# Side-chain replacements in a minibinder against pyridoxamine 5'-phosphate oxidase

The target is pyridoxamine 5'-phosphate oxidase from an unclassified Mycolicibacterium.

Target sequence: MGIHLSETEVWAEIEAAHTGIYTTLRSDGSPVSLPIWFVVAEQRIYVQTPGRSKKVSRIRRDHRGSFLVERGEQWSELCAVMLPVATSEVADEDELDSAAAAFDDKYRSFRPSSKVTSQATKNAYSSMTLLRLQPAGPALSWDNSRIRLNAPSAEVDASSNAR

Starting binder sequence: MSSLLSGYSPEERRELAYRFFPVLSMGLVMAMDAALAAGDPDEARELHALFLEAIDLFGLDPENRDEAEFYRRFAADLRREIDDLERRQR

Predicted starting complex, target first:
């Protein structure tokens, strides 16, 4: 029982994050890492992007990538998950509808008192490409809060911070 | 809503747009939609100007030009929504 997360905990951490770091590969193998909003459904990660974006071109050429979420400021709070992924475009209508509902649900709290999205915004997002990030290997993870250093107290946690 | 970016200098806003466009653009669009829904075209117009600046900076990288064009069209559609709101309030 080390500092690593179980599969269930990995997905809980990914789903809890509002922003992830999505990495794709250029033709020369160099990485492009971008912060992006996403949703989780059935152990898959979904992102939206314009269909003519370079992200779409990169994943058509090379499906490999990674998805990273992290949190914490103090050493004892640091938690991260990096998931290797293979990316493909979504064409199935049921999958598109499920992802759209998940986006609405996850980001509803960022809507102000009105729940009405403008027609311009509806049109723009309905024309975007949905990408599915499928797990391509075991996640790398750690959670420093699992490193318990004898009888902790509020004062002790400050002394264990290794910045 | 104009306070959304108030903690950033003009140079910092350009860097955010250049490096972090996917997250920044979504936040600006959501703020513009909120301003439209609240009947506040002045706030929406201010946010729209920030959105255009972010799109322009993002599109300076040739790799992003096609994506920046998508967002320019999106911005034009949003501008029409703002203009329509102003017209309705006369």
């Amino acid at each position: 029982m080390g500092i690593h997360l179980s599969e269930t905990e990995v997905w809980a951490e990914i789903e809890a994050a509002h922003t992830g770091i999505y990495t794709t590969l250029r033709s020369d193998g160099s990485p492009v890492s971008l912060p992006i909003w996403f949703v989780v459904a059935e152990q898959r990660i979904y992102v939206q992007t314009p269909g003519r974006s370079k992200k779409v071109s990169r994943i058509r050429r090379d499906h490999r990538g990674s998805f990273l979420v992290e949190r914490g400021e103090q050493w004892s709070e640091l938690c991260a998950v990096m998931l290797p992924v293979a990316t493909s475009e979504v064409a199935d209508e049921d999958e598109l509808d499920s992802a759209a509902a998940a986006f609405d649900d996850k980001y509803r709290s960022f809507r102000p008192s009105s729940k009405v999205t403008s027609q311009a915004t509806k049109n723009a997002y309905s024309s975007m490409t949905l990408l599915r990030l499928q797990p391509a290997g075991p996640a790398l993870s750690w959670d420093n809060s699992r490193i318990r250093l004898n009888a902790p107290s509020a004062e002790v946690d400050a002394s264990s911070n290794a910045r | 809503m104009s306070s959304l970016l108030s903690g950033y200098s003009p140079e910092e806003r350009r860097e955010l747009a250049y490096r972090f466009f996917p997250v920044l653009s979504m936040g600006l669009v959501m703020a513009m939609d909120a301003a439209l829904a609240a009947g506040d075209p002045d706030e929406a117009r201010e946010l729209h100007a920030l959105f255009l600046e972010a799109i322009d900076l993002f599109g300076l990288d040739p790799e992003n030009r096609d994506e920046a064009e998508f967002y320019r069209r999106f911005a034009a559609d949003l501008r029409r929504e703002i203009d329509d709101l102003e017209r309705r309030q006369r």

Every structure and outcome here is a computed prediction, and none has been tested at the bench.

## Round 1: A54L

The predicted effect of A54L on affinity is detrimental. Position 54 is on the binder's helix 2, and neither alanine nor leucine keeps a contact with the target. Binder D33 even gains packing on target T117 and a hydrogen bond to the backbone of target S118, so the contacts don't explain the loss. The starting sequence remains the working design.

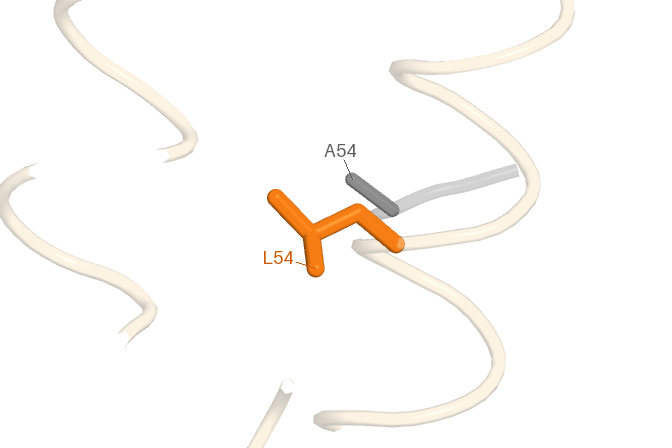
A54L, with the old side chain in gray and the new one in orange; target residues, blue in these close-ups, are too distant to appear here. Only one of the repeated predictions is pictured each time, with dashes for its possible hydrogen bonds; the text follows the consensus of the predictions, so the two can differ.

## Round 2: F20Y

Variant F20Y is predicted to bind about as well as the working design. On helix 1, the phenylalanine rests against target P35, while the tyrosine only grazes it. That packing seems to matter little, and with nothing gained from the added hydroxyl, F20 stays.

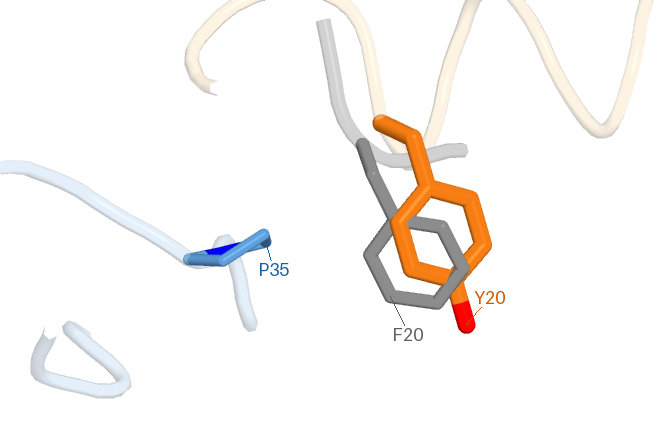
F20Y beside target P35.

## Round 3: F74V

With F74V, the modelled interaction is severely undermined. The phenylalanine projects from helix 3 onto a target helix, covering its A120, T121, A124 and Y125. The valine variant cannot be placed reliably on the target, so there are no new contacts to read. A short, branched side chain probably cannot span this patch as a ring does, and valine is also a poorer fit for a helix. F74 is kept.

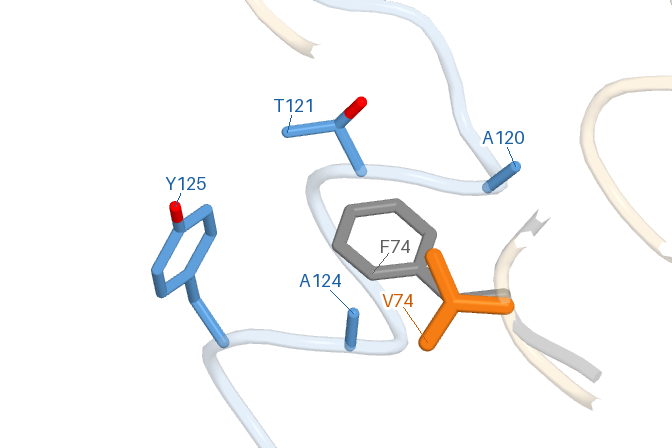
F74V with target A120, T121, A124 and Y125.

## Round 4: E67Y, Y71I and E81T

Together, E67Y, Y71I and E81T probably impair binding, and the predicted loss is large. All three are on helix 3. Binder E67 lies against target P50 and S53 and forms a salt bridge with target K55. Binder Y71 touches target P50 and M128, while binder E81 hydrogen-bonds to the backbone of target Q119 and A120.

The variant has no trustworthy bound arrangement. Removing two carboxylates and a ring plausibly loosens both ends of the helix, but no single replacement can be blamed. None is carried forward.

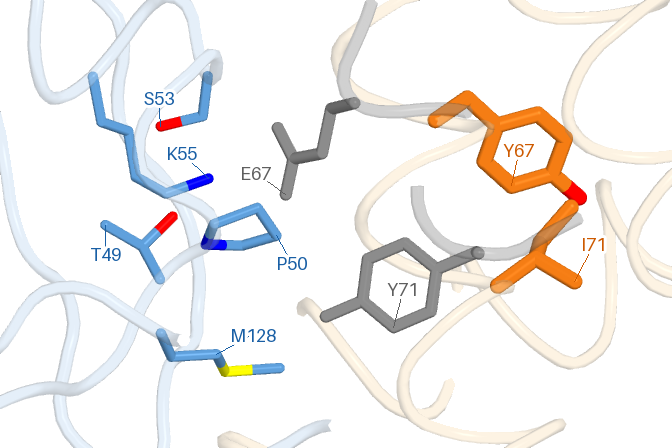
E67Y and Y71I, overlaid on the earlier design's pose, with target T49, P50, S53, K55 and M128.

## Round 5: L78A

The prediction classes mutant L78A as affinity-reducing. The leucine on helix 3 sits against target A120, which alanine hardly reaches. Since that target residue has only a methyl group to offer, the binder likely needs to supply the bulk. New contacts elsewhere, including binder A37 with target V116 and binder E81 with target Q119, do not compensate, and L78 stays.

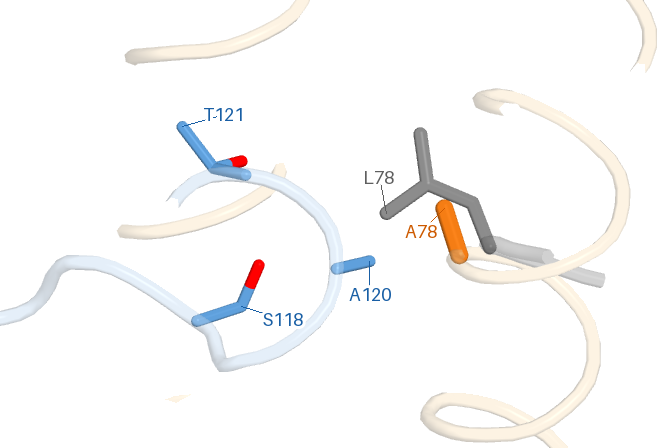
L78A near target S118, A120 and T121.

## Round 6: R73E

The complex bearing R73E is predicted to be tighter than that of the working design. The arginine on helix 3 has no lasting partner on the target, whereas glutamate forms a salt bridge with target R52. Binder E67 also gains a hydrogen bond to target S53. The likely benefit is that a like charge near the target's arginine becomes an opposite one. R73E joins the working design.

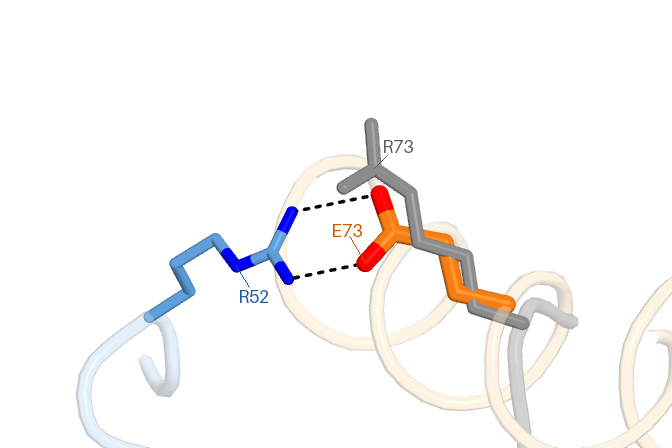
R73E and target R52.

## Round 7: R19I, A34E and F74W

The expected effect of R19I, A34E and F74W on affinity is detrimental. On helix 1, position 19 trades a glancing contact with target P35 for one with target L34, and the new E34 settles against target P112, which alanine only brushes. On helix 3, the tryptophan retains target A120, T121 and A124, exchanges target Y125 for M128, and hydrogen-bonds to target T121.

These contacts look reasonable and do not account for the decline. The set is dropped.

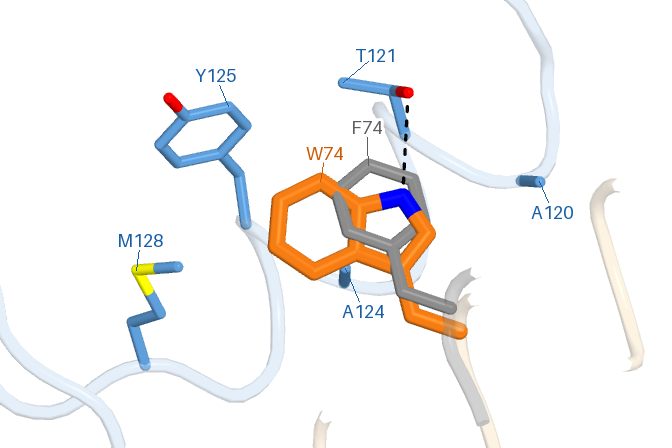
F74W among target A120, T121, A124, Y125 and M128.

## Round 8: E67H

Variant E67H behaves as a compromised binder in the prediction. On helix 3, the glutamate touches target P50 and S53, hydrogen-bonds to that serine and pairs with target K55. Histidine keeps only the packing on the serine. Helix 1 suffers too: binder M26 loses target W37 and Y125, and binder M30 loses target R111. A mostly neutral ring seems a poor substitute for a flexible carboxylate beside this polar, basic stretch, and E67 remains.

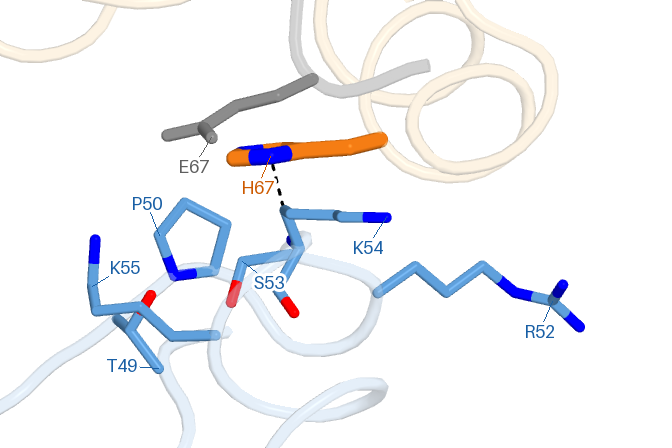
E67H with target T49, P50, R52, S53, K54 and K55.

## Round 9: V29I, A37R and Y71F

With V29I, A37R and Y71F, the predicted interaction is greatly undermined. Yet each position keeps its partner: 29 and 37 on helix 1 still meet target T121 and V116, respectively, and 71 on helix 3 still meets target P50. The contacts therefore offer no explanation. Extra bulk, a new positive charge and a missing hydroxyl are all candidates, and this round cannot separate them. The working design is unchanged.

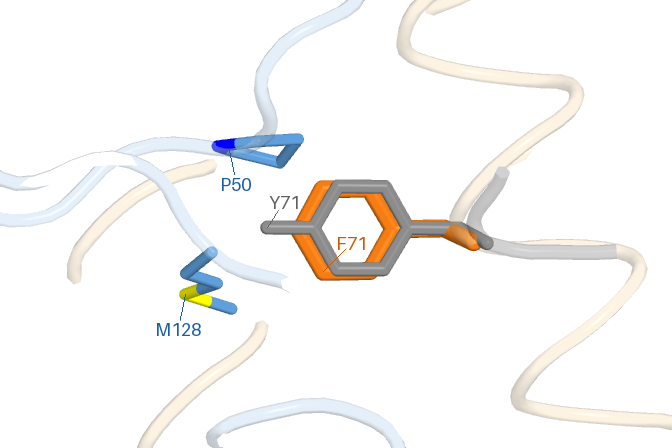
Y71F next to target P50 and M128.

## Round 10: E73D

E73D is expected to impair binding. Aspartate keeps the negative charge on helix 3 but is one methylene shorter, and the salt bridge to target R52 disappears. Binder D66 gains packing on that arginine without making up the difference. Taken with round 6, this suggests that position 73 needs reach as well as charge. E73 is retained.

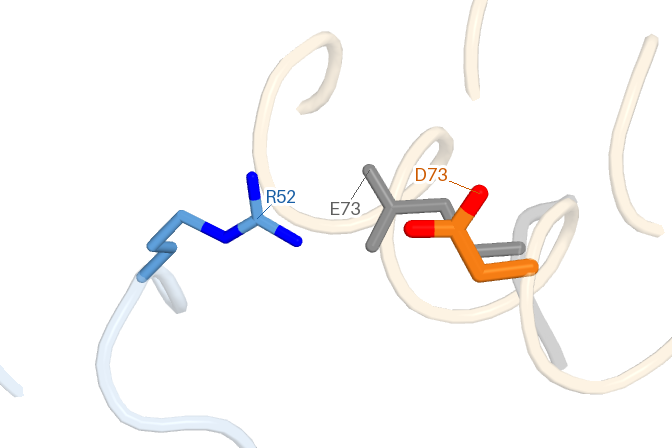
E73D and target R52.

## Round 11: R19I, G27I and A34E

The mutant carrying R19I, G27I and A34E is computed to be affinity-enhancing. All three lie on helix 1. Binder I19 only skims target L34 and P35, and binder E34 again lies against target P112. At position 27, glycine has no stable contact, while isoleucine reaches target W37, whose broad indole suits a nonpolar partner. The gain comes despite some losses, including the salt bridge from binder E67 to target K55.

R19I and A34E also appear in round 7, which points toward G27I, although F74W confounds that comparison. All three replacements enter the working design.

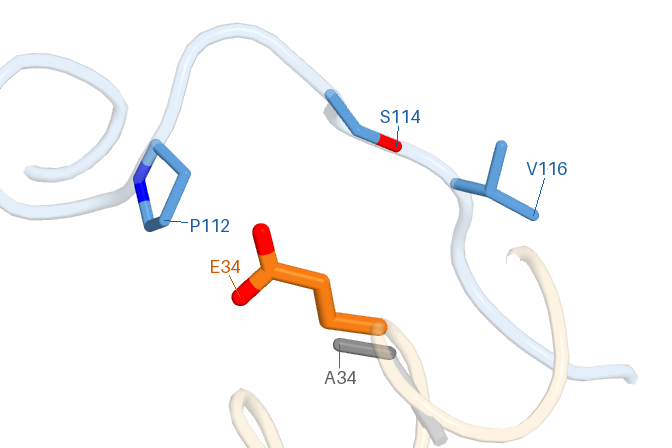
A34E with target P112, S114 and V116.

## Round 12: F74W

With F74W alone, the modelled complex is about as tight as that of the working design. Here the phenylalanine touches target T121 and A124. Tryptophan adds target A120, Y125 and M128 and a hydrogen bond to target T121, while binder E81 loses its packing on target A120. Either aromatic ring appears to serve, and the wider contact brings no clear advantage, so F74 stays.

This variant differs from that of round 7 only by G27I and fares better, which supports a real predicted benefit from the isoleucine in this background.

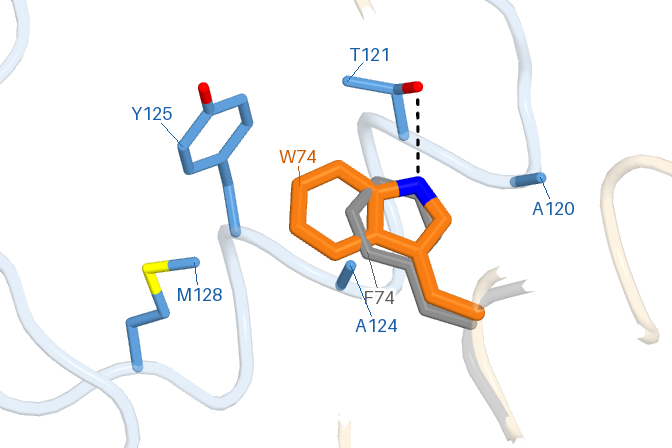
F74W facing target A120, T121, A124, Y125 and M128.

## Round 13: M30A

The computed effect of M30A on affinity is beneficial. The methionine on helix 1 leans on target R111, whereas alanine meets the neighbouring target P112. A small side chain may let this target loop sit more comfortably against the binder, and alanine also favors a helix, though the swap of partners alone establishes neither reason. M30A is carried forward.

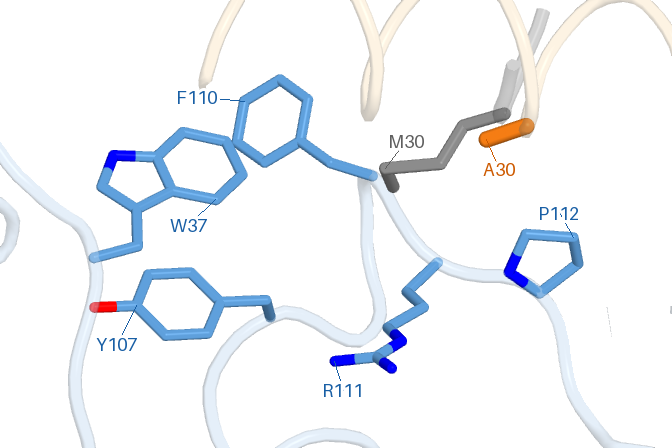
M30A with target W37, Y107, F110, R111 and P112.

## Round 14: H48S

Variant H48S is modelled as a binder equivalent to the working design. Neither histidine nor serine at this helix 2 position holds a contact with the target, which fits the lack of effect. H48 stays.

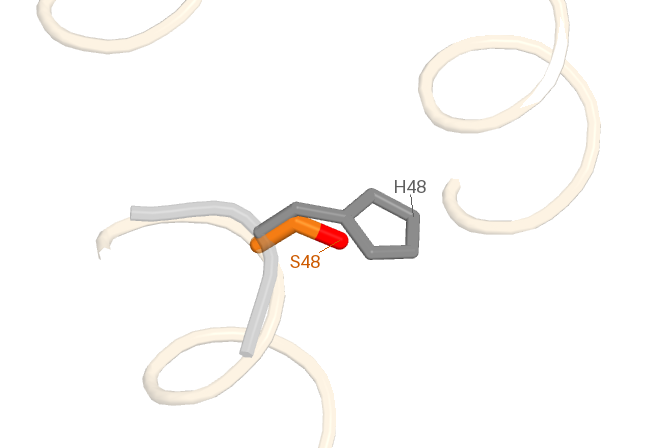
H48S, with no target residue near enough to draw.

## Round 15: L5F

L5F leaves the predicted interaction essentially undisturbed. Position 5 is in a loop near the binder's N-terminus and does not engage the target before or after, so the ring apparently has nothing to add. The replacement is not adopted.

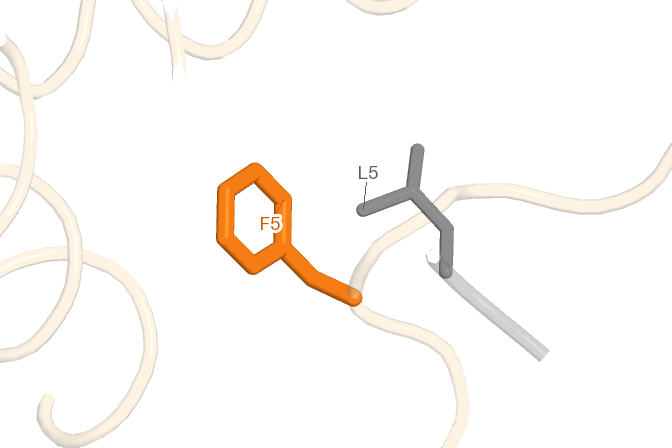
L5F, with the old binder overlaid on the new pose and no target residue within drawing range.

## Round 16: V23W

V23W probably impairs binding, according to the prediction. The valine on helix 1 rests on target W37. Tryptophan keeps that partner and spreads to target T19 and P35, but binder Y71 loses its contact with target M128. The bulky ring may nudge the binder enough to disturb packing on helix 3. V23 is kept.

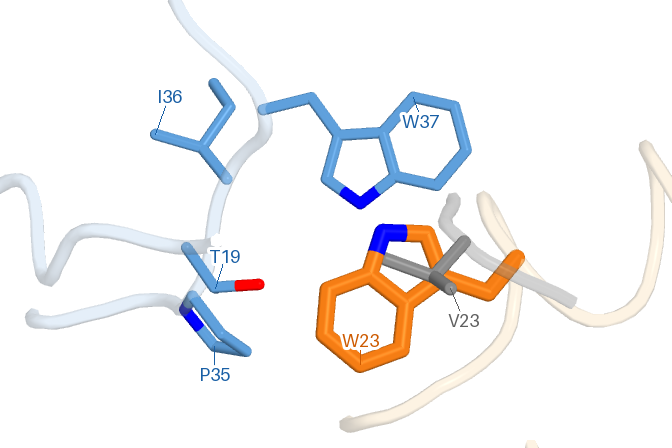
V23W beside target T19, P35, I36 and W37.

## Round 17: A30R, E34A and D66P

The prediction classes the mutant with A30R, E34A and D66P as affinity-reducing. On helix 1, the arginine keeps contact with target P112, while alanine at 34 gives it up. On helix 3, proline touches target R52 as aspartate does, and binder E67 regains its salt bridge with target K55.

Removing two acids and adding a base could be unfavorable near the target's arginines, and proline may strain the helix, but the individual effects are unresolved. All three are discarded.

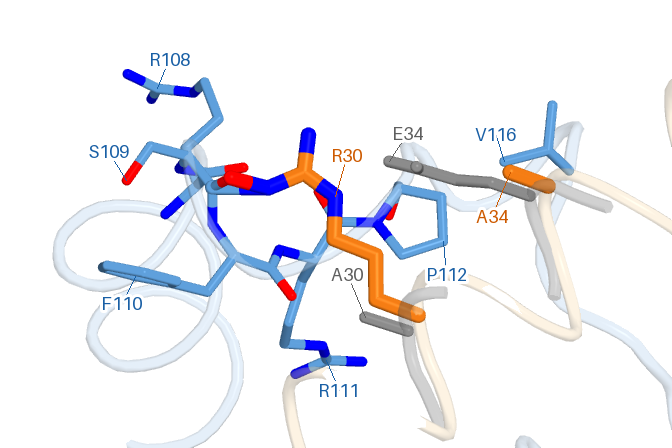
A30R and E34A with target R108, S109, F110, R111, P112 and V116.

## The final design and what the target wants

The best design is the one from round 13, carrying R19I, G27I, M30A, A34E and R73E. It is predicted to bind far better than the start, with a confidently modelled interface.

Final binder sequence: MSSLLSGYSPEERRELAYIFFPVLSMILVAAMDEALAAGDPDEARELHALFLEAIDLFGLDPENRDEAEFYREFAADLRREIDDLERRQR

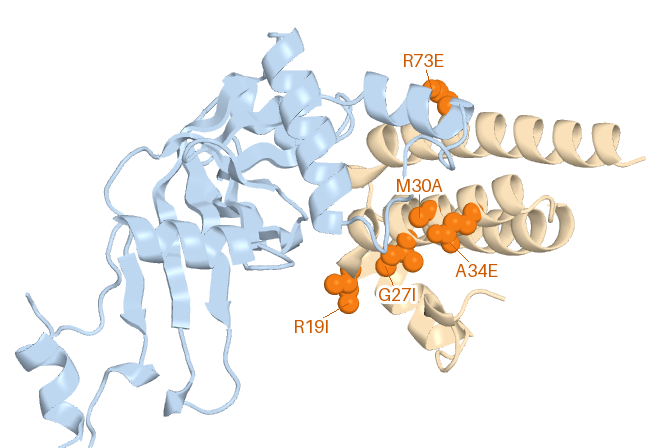
The final complex, with the target in pale blue, the binder in pale orange and the side chains that differ from the start as orange spheres.

The predictions favor an interface carried by helices 1 and 3. On helix 3, acidic residues face the target's basic surface: binder E63 pairs with target R26 and R58, binder E73 reaches target R52, and binder E67 hydrogen-bonds to target S53. Beside them, binder F70 and Y71 cover target P50 and M128. Against the target helix spanning Q119 to Y125, the favored binder residues are an aromatic at 74 and a leucine at 78, with E81 supplying hydrogen bonds to the target backbone.

On helix 1, the predictions favor moderate nonpolar side chains around target W37, namely binder V23, M26 and I27, although the isoleucine's direct contact does not persist in the final model. Alanine is preferred to methionine at 30, where it shares target P112 with binder E34. Binder D33 hydrogen-bonds to target S118 and T121, though its importance is untested.

The changes to avoid, on these predictions, are shrinking 74 or 78, shortening or reversing the charged side chain at 73, putting histidine at 67, and crowding 23 with tryptophan. Extra contacts alone are a poor guide, since this target appears to favor side chains whose charge, reach and size suit each site.